# Designing a minibinder for a bacterial YhcH/YjgK/YiaL family protein

Target, a YhcH/YjgK/YiaL family protein: MIIDNLKNAKLYYNLNDRMARAFKFLDERDLAKLEVGKHEIEVDNIYASVEEYQTKPKEEGRWEGHRKYLDIQYMIKGQELMGCTDLAGMKVIEEYSQEKDILFLEGEGNFFTIKAGNFAIFMPQDIHMPCRAVDQAESVKKVVVKVKL

Starting binder: GRAEEIKREMLAFLEEKLKGYPPELAERLLEFARAKTAEEIAESFPDEAFEKFGASHDLKKDLYVEFRRLRRRLRQ

Predicted complex (target, then binder):
Amino acid sequence: MIIDNLKNAKLYYNLNDRMARAFKFLDERDLAKLEVGKHEIEVDNIYASVEEYQTKPKEEGRWEGHRKYLDIQYMIKGQELMGCTDLAGMKVIEEYSQEKDILFLEGEGNFFTIKAGNFAIFMPQDIHMPCRAVDQAESVKKVVVKVKL
Amino acid sequence: GRAEEIKREMLAFLEEKLKGYPPELAERLLEFARAKTAEEIAESFPDEAFEKFGASHDLKKDLYVEFRRLRRRLRQ
């Protein structure tokens, strides 16, 4: 898991050429005006999902993992807790779906506050639980950029 | 039968998760789910709730996990 401010995105360009392209997408737009929904950045390899929702208590969250795509989750407005842990000690509750690129797990992990202007990067080994309320439910706008490995 | 019983559990779970949603939206989602078999609800409804009715990703994930758990009971 990497947590940083969007202004420092250039530090991560060398991780993957597609990540550099993903961060340029975020940096070149007025994200407050970006429409909710899916945005293709590079067909089959990079897309962004823009979401608006209310955060919910940690106890209502589910641990998830991916194998084909990494996540860049950027907070446009508001804040949320994002949990992260590794696969060790986790119990799989929904087996990996190749079609959906997702599995679900139970276990324990650490939670971090992600505020507007900041992003989290989740690599495939980073089991994560996003969308959790810091204190109380609040409205957020978030973009998740999926980058195929 | 067994399929009807499991579908009732799916609908009860959905109804519980829709507390806090606008009543009109909740009713449309429940009506849409009622028109499906238990197998169809587990396979397609979580995506449809998100894509067609504006359900959150969080709700989609809750429905995905729980409905597949209930579907496994149907197949036992």

All structures and binding effects here were computed, and none has been checked by experiment.

## Round 1: D62E and R68E

We began in the binder's fourth helix, where D62 formed a salt bridge with target R62 and R68 rested against target E94. Turning both into glutamate was predicted to diminish binding sharply, and no reliable pose emerged. Placing an acid near E94 may have caused repulsion, though lengthening D62 could also have hurt.

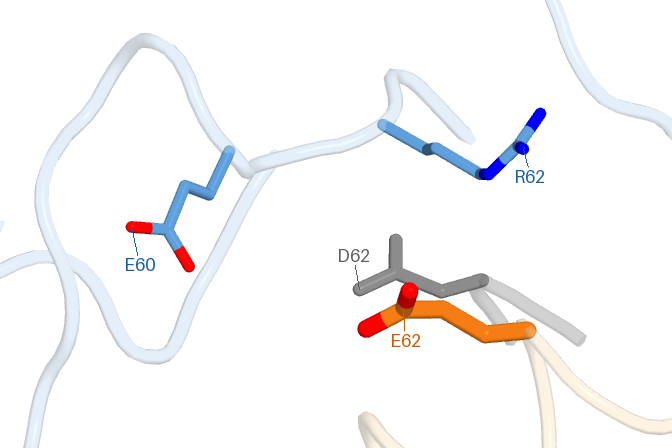
D62E near target E60 and R62, with the old side chain gray, the new one orange and target residues blue. Here and below, any dashes link polar atoms that lie close in one sampled model; only those that persist from model to model count as bonds in the text.

## Round 2: R72L

Farther along that helix, leucine replaced R72, a salt-bridge partner of target E94. Predicted affinity fell. L72 found no lasting contact, and although binder R68 took over the bridge, that apparently did not compensate.

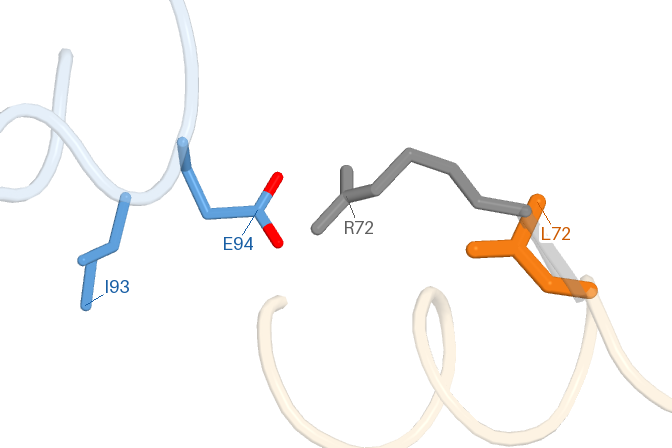
R72L beside target I93 and E94.

## Round 3: K61E and R72I

Binder K61, also in helix 4, lay against target F104 and paired with target E64. It became glutamate, while R72 became isoleucine. The pair was predicted to weaken binding. The pose shifted, I72 held no steady contact, and E61 faced the like-charged E64. Trading two salt bridges for a repulsion probably explained the loss.

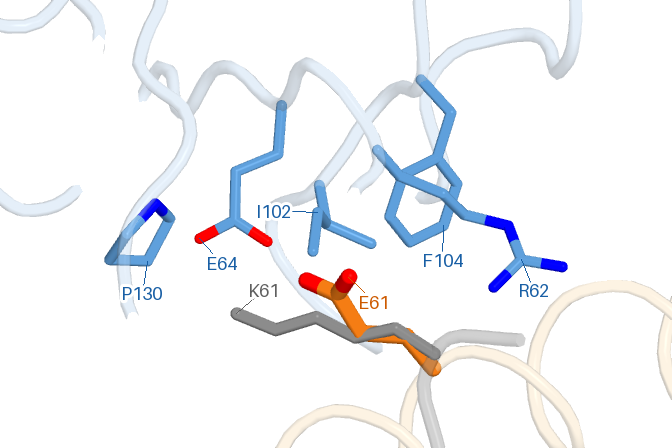
K61E among target R62, E64, I102, F104 and P130.

## Round 4: F50V

Next, valine replaced F50, a helix 3 residue with no stable target contact. Predicted affinity rose, and this became the working design.

V50 only grazed target G37, S49 and E51, but the binder settled differently. Its own E51 gained a backbone hydrogen bond with target K38, and its Y21 met target Y53, while R68 and R72 let go of target E94. Removing bulk may have allowed a better overall fit.

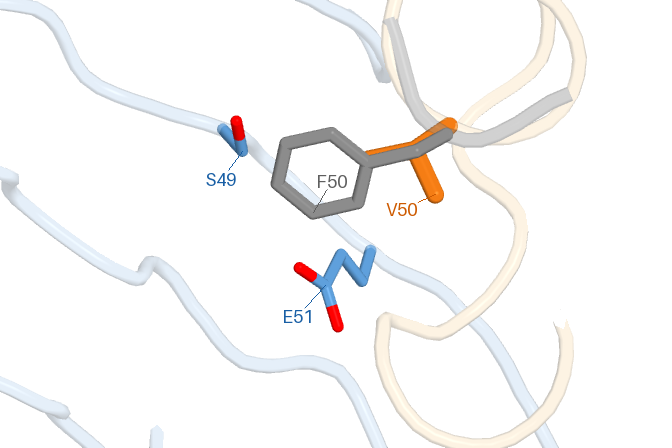
F50V near target S49 and E51, with the old binder overlaid on the new pose.

## Round 5: F53W and A55E

Binder F53, in helix 3, brushed target V36, and A55, in the following loop, brushed target E51 and E52. With tryptophan and glutamate in their places, predicted affinity fell steeply. Neither held a steady contact, and the pose moved, breaking backbone hydrogen bonds to target K38 and E51. Extra bulk or an acid near two glutamates could have been responsible.

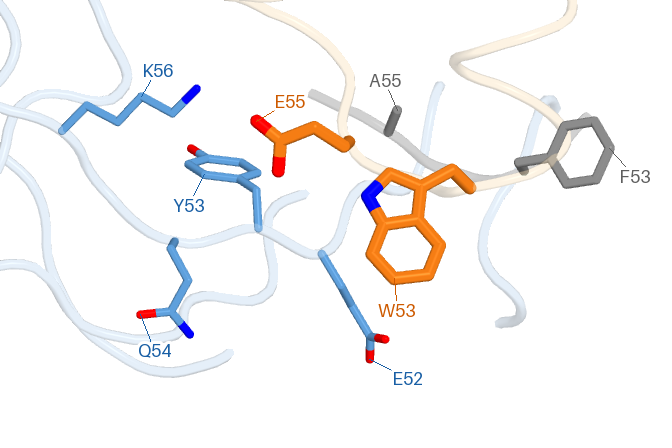
A55E and F53W with target E52, Y53, Q54 and K56.

## Round 6: H57Q and K61R

In helix 4, H57 hydrogen-bonded to target E51, while K61 bridged to target E64 and touched I102 and F104. Substituting glutamine and arginine was predicted to diminish binding. Q57 kept the hydrogen bonds, and R61 kept the bridge while exchanging I102 for P130. Such similar contacts left the decline unexplained.

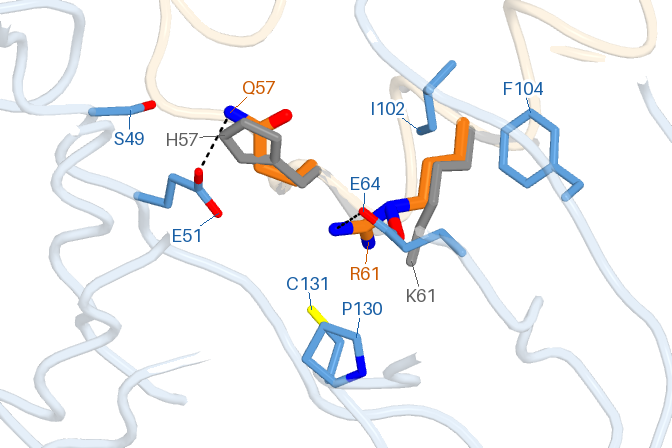
K61R and H57Q with target E51, E64, I102, F104 and P130.

## Round 7: Y64Q

The helix 4 residue Y64 leaned on target K100 and F104. Glutamine there was predicted to weaken binding. It scarcely reached K100 and lost F104, suggesting that the broad aromatic ring covered this surface better than a slender polar side chain.

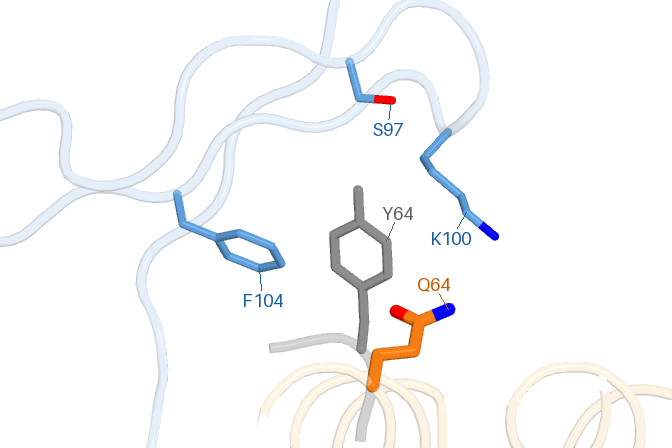
Y64Q near target S97, K100 and F104.

## Round 8: V50E and D62E

Glutamates now replaced binder V50, lightly touching the target around S49, and D62, paired with target R62. Predicted affinity fell a long way. E50 pressed against target S49 and the like-charged E51, while E62 switched to target K56. Either the repulsion or the changed partner might have been costly.

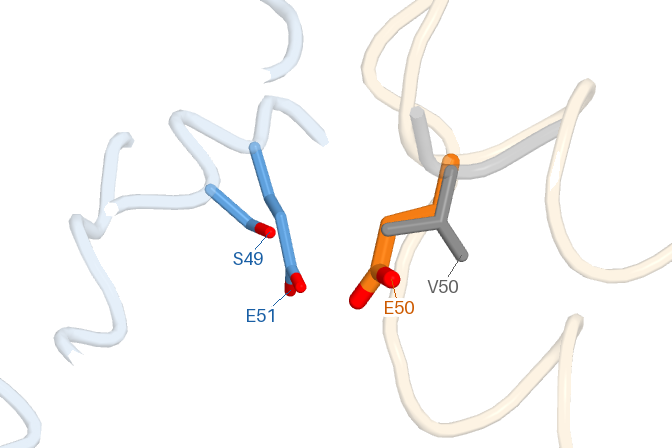
V50E beside target S49 and E51.

## Round 9: E51D and L70F

Binder E51, in helix 3, held target K38 through a backbone hydrogen bond and close contact, whereas L70, in helix 4, had no steady partner. Changing them to aspartate and phenylalanine left predicted affinity essentially unchanged, and we kept neither. D51 preserved both interactions, as might be expected when the backbone does the bonding, and F70 remained unengaged.

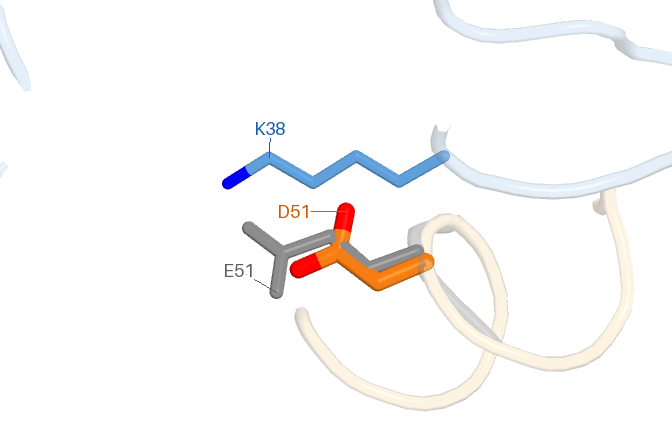
E51D next to target K38.

## Round 10: D58Y

In helix 4, D58 sat against target C131 and formed a salt bridge with target R132. Tyrosine was predicted to weaken binding severely, leaving no trustworthy pose. A large neutral ring presumably could neither fit nor replace the charge pairing.

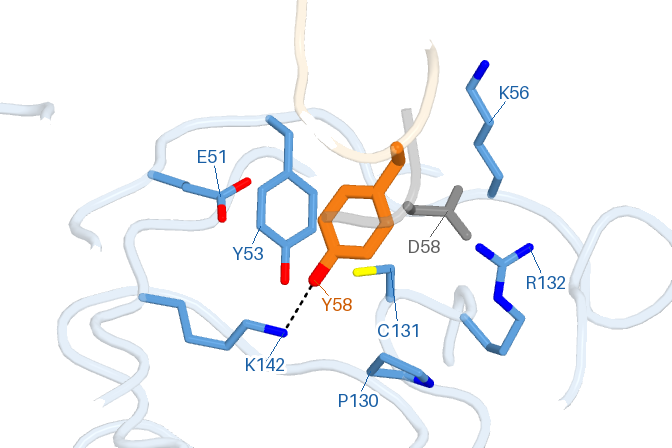
D58Y with target K56, P130, C131 and R132.

## Round 11: D47N and Y64H

Both edited residues touched target K100: D47 through a salt bridge from helix 3, and Y64 through its ring. With asparagine and histidine, predicted affinity fell. N47 lost its partner. H64 hydrogen-bonded to K100, but both it and binder V65 lost target F104. The new bond seemingly could not repay the lost charge pair and nonpolar contact.

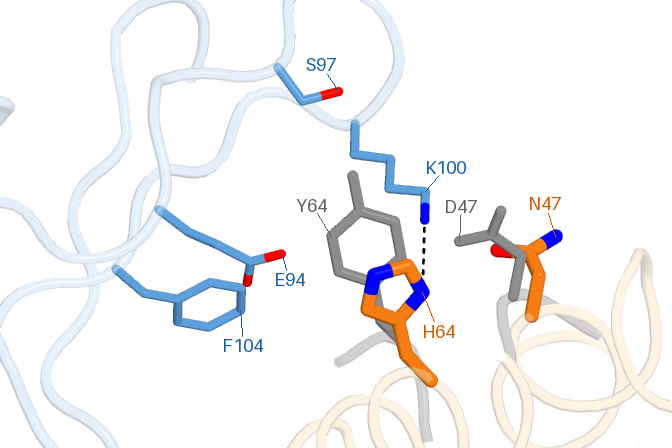
Y64H and D47N near target E94, S97, K100 and F104.

## Round 12: Y21D and K61H

Aspartate replaced the binder's loop residue Y21, which lay on target Y53, and histidine replaced K61, the partner of target E64. Together they were predicted to boost binding, and both entered the working design.

D21 only skimmed target Y53 and Q54. H61 hydrogen-bonded to E64 and stayed against I102 and F104. A compact polar ring may suit that partly nonpolar site, although its contribution was not isolated.

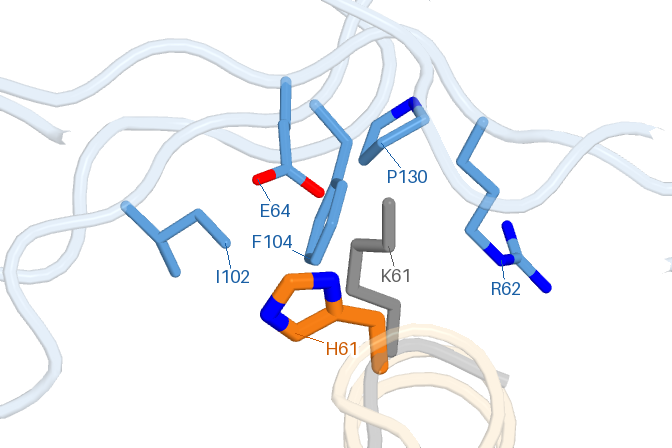
K61H among target R62, E64, I102, F104 and P130.

## Round 13: K17R and K60Q

K17, in helix 1, made a backbone hydrogen bond to target K56, while K60, in helix 4, had no lasting contact. Arginine and glutamine at these positions were predicted to strengthen binding, so we carried both forward. R17 lay against K56 despite their like charges, Q60 stayed unengaged, and binder H57 reached target V144. These contacts offered no clear explanation.

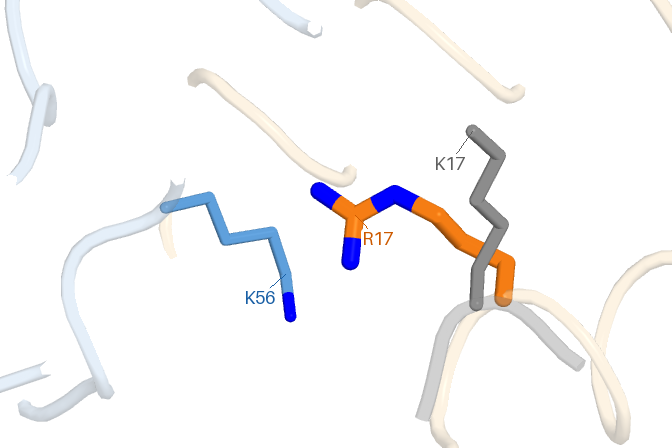
K17R beside target K56.

## Round 14: D58E and H61R

We returned to binder D58, against target C131 and R132, and H61, bonded to target E64. Lengthening them to glutamate and arginine was predicted to diminish binding greatly. Both formed salt bridges, with R132 and E64 respectively, but E58 lost C131. Complementary charge was apparently insufficient, perhaps because these sites preferred shorter side chains.

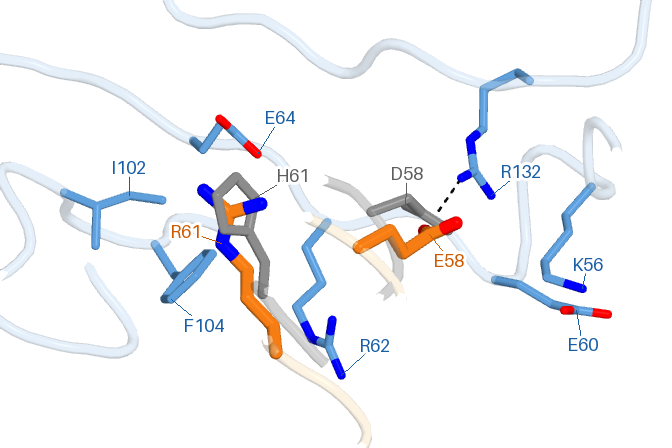
H61R and D58E with target E64, I102, F104 and R132.

## Round 15: E51Y and A55K

Binder E51, still holding target K38, became tyrosine, and A55, just touching target E51, became lysine. Predicted affinity fell. Y51 kept the backbone bond, reached target S49 and hydrogen-bonded to target Y47, while K55 made only glancing contact. Binder R17 slipped off target K56, but the cause of the decline remained uncertain.

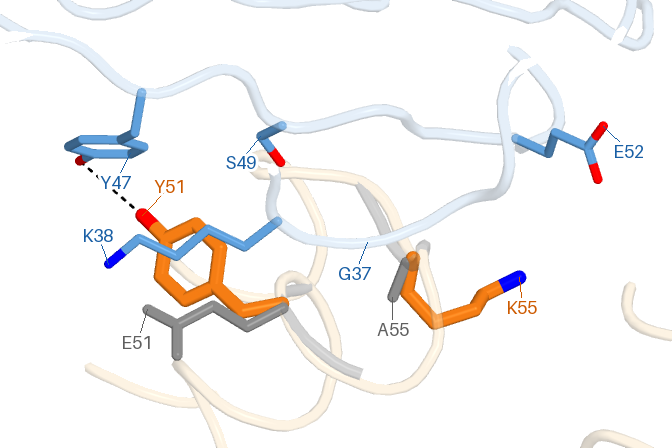
E51Y and A55K with target K38, Y47, S49 and E52.

## Round 16: L25I and V65F

In helix 2, L25 grazed target E52, and in helix 4, V65 nestled against target R62, E94 and F104. Isoleucine and phenylalanine were predicted to boost binding, and both joined the working design.

I25 still only grazed E52. F65 retained all three neighbors, possibly covering them more fully. In the binder's first loop, K19 gained a backbone hydrogen bond to target K56, and D21 and P22 settled against target Y53 and E52. Either edit could have contributed.

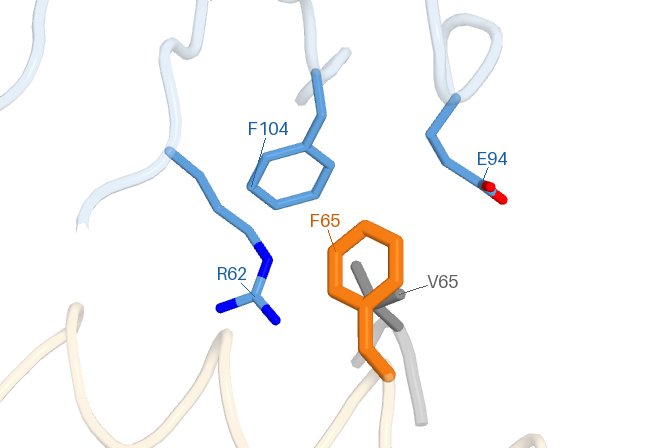
V65F among target R62, E94 and F104.

## What this target wants from a binder

The best design combined K17R, Y21D, L25I, F50V, K60Q, K61H and V65F. It had a confidently modeled interface and far stronger predicted binding than the start.

Final binder: GRAEEIKREMLAFLEERLKGDPPEIAERLLEFARAKTAEEIAESFPDEAVEKFGASHDLQHDLYFEFRRLRRRLRQ

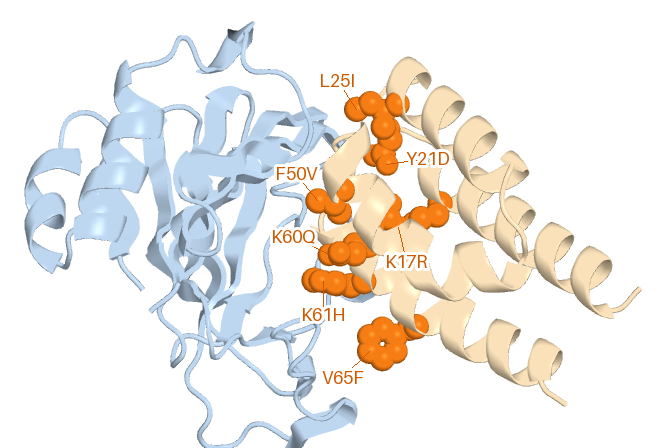
The final complex, with the target pale blue, the binder pale orange and side chains differing from the start as orange spheres.

The predictions favored helix 4 as the main contact surface. Short acids at binder positions 58 and 62 paired with target R132 and R62, H57 bonded to target E51, and R68 bridged to target E94. Rings suited the patch around target K100, I102 and F104: histidine at 61, tyrosine at 64 and phenylalanine at 65, though only Y64 was tested alone.

Elsewhere, the models favored a small nonpolar residue at binder position 50 and retained D47 opposite target K100. Backbone hydrogen bonds joined binder E51 and G54 to target K38 and E52, while the first loop lay along target E52 to K56.

The predictions argued against bulk at binder position 58 and loss of the ring at 64. More tentatively, since these edits came in pairs, they disfavored longer acids at 58 and 62, arginine at 61, and new acids facing target E51, E64 or E94.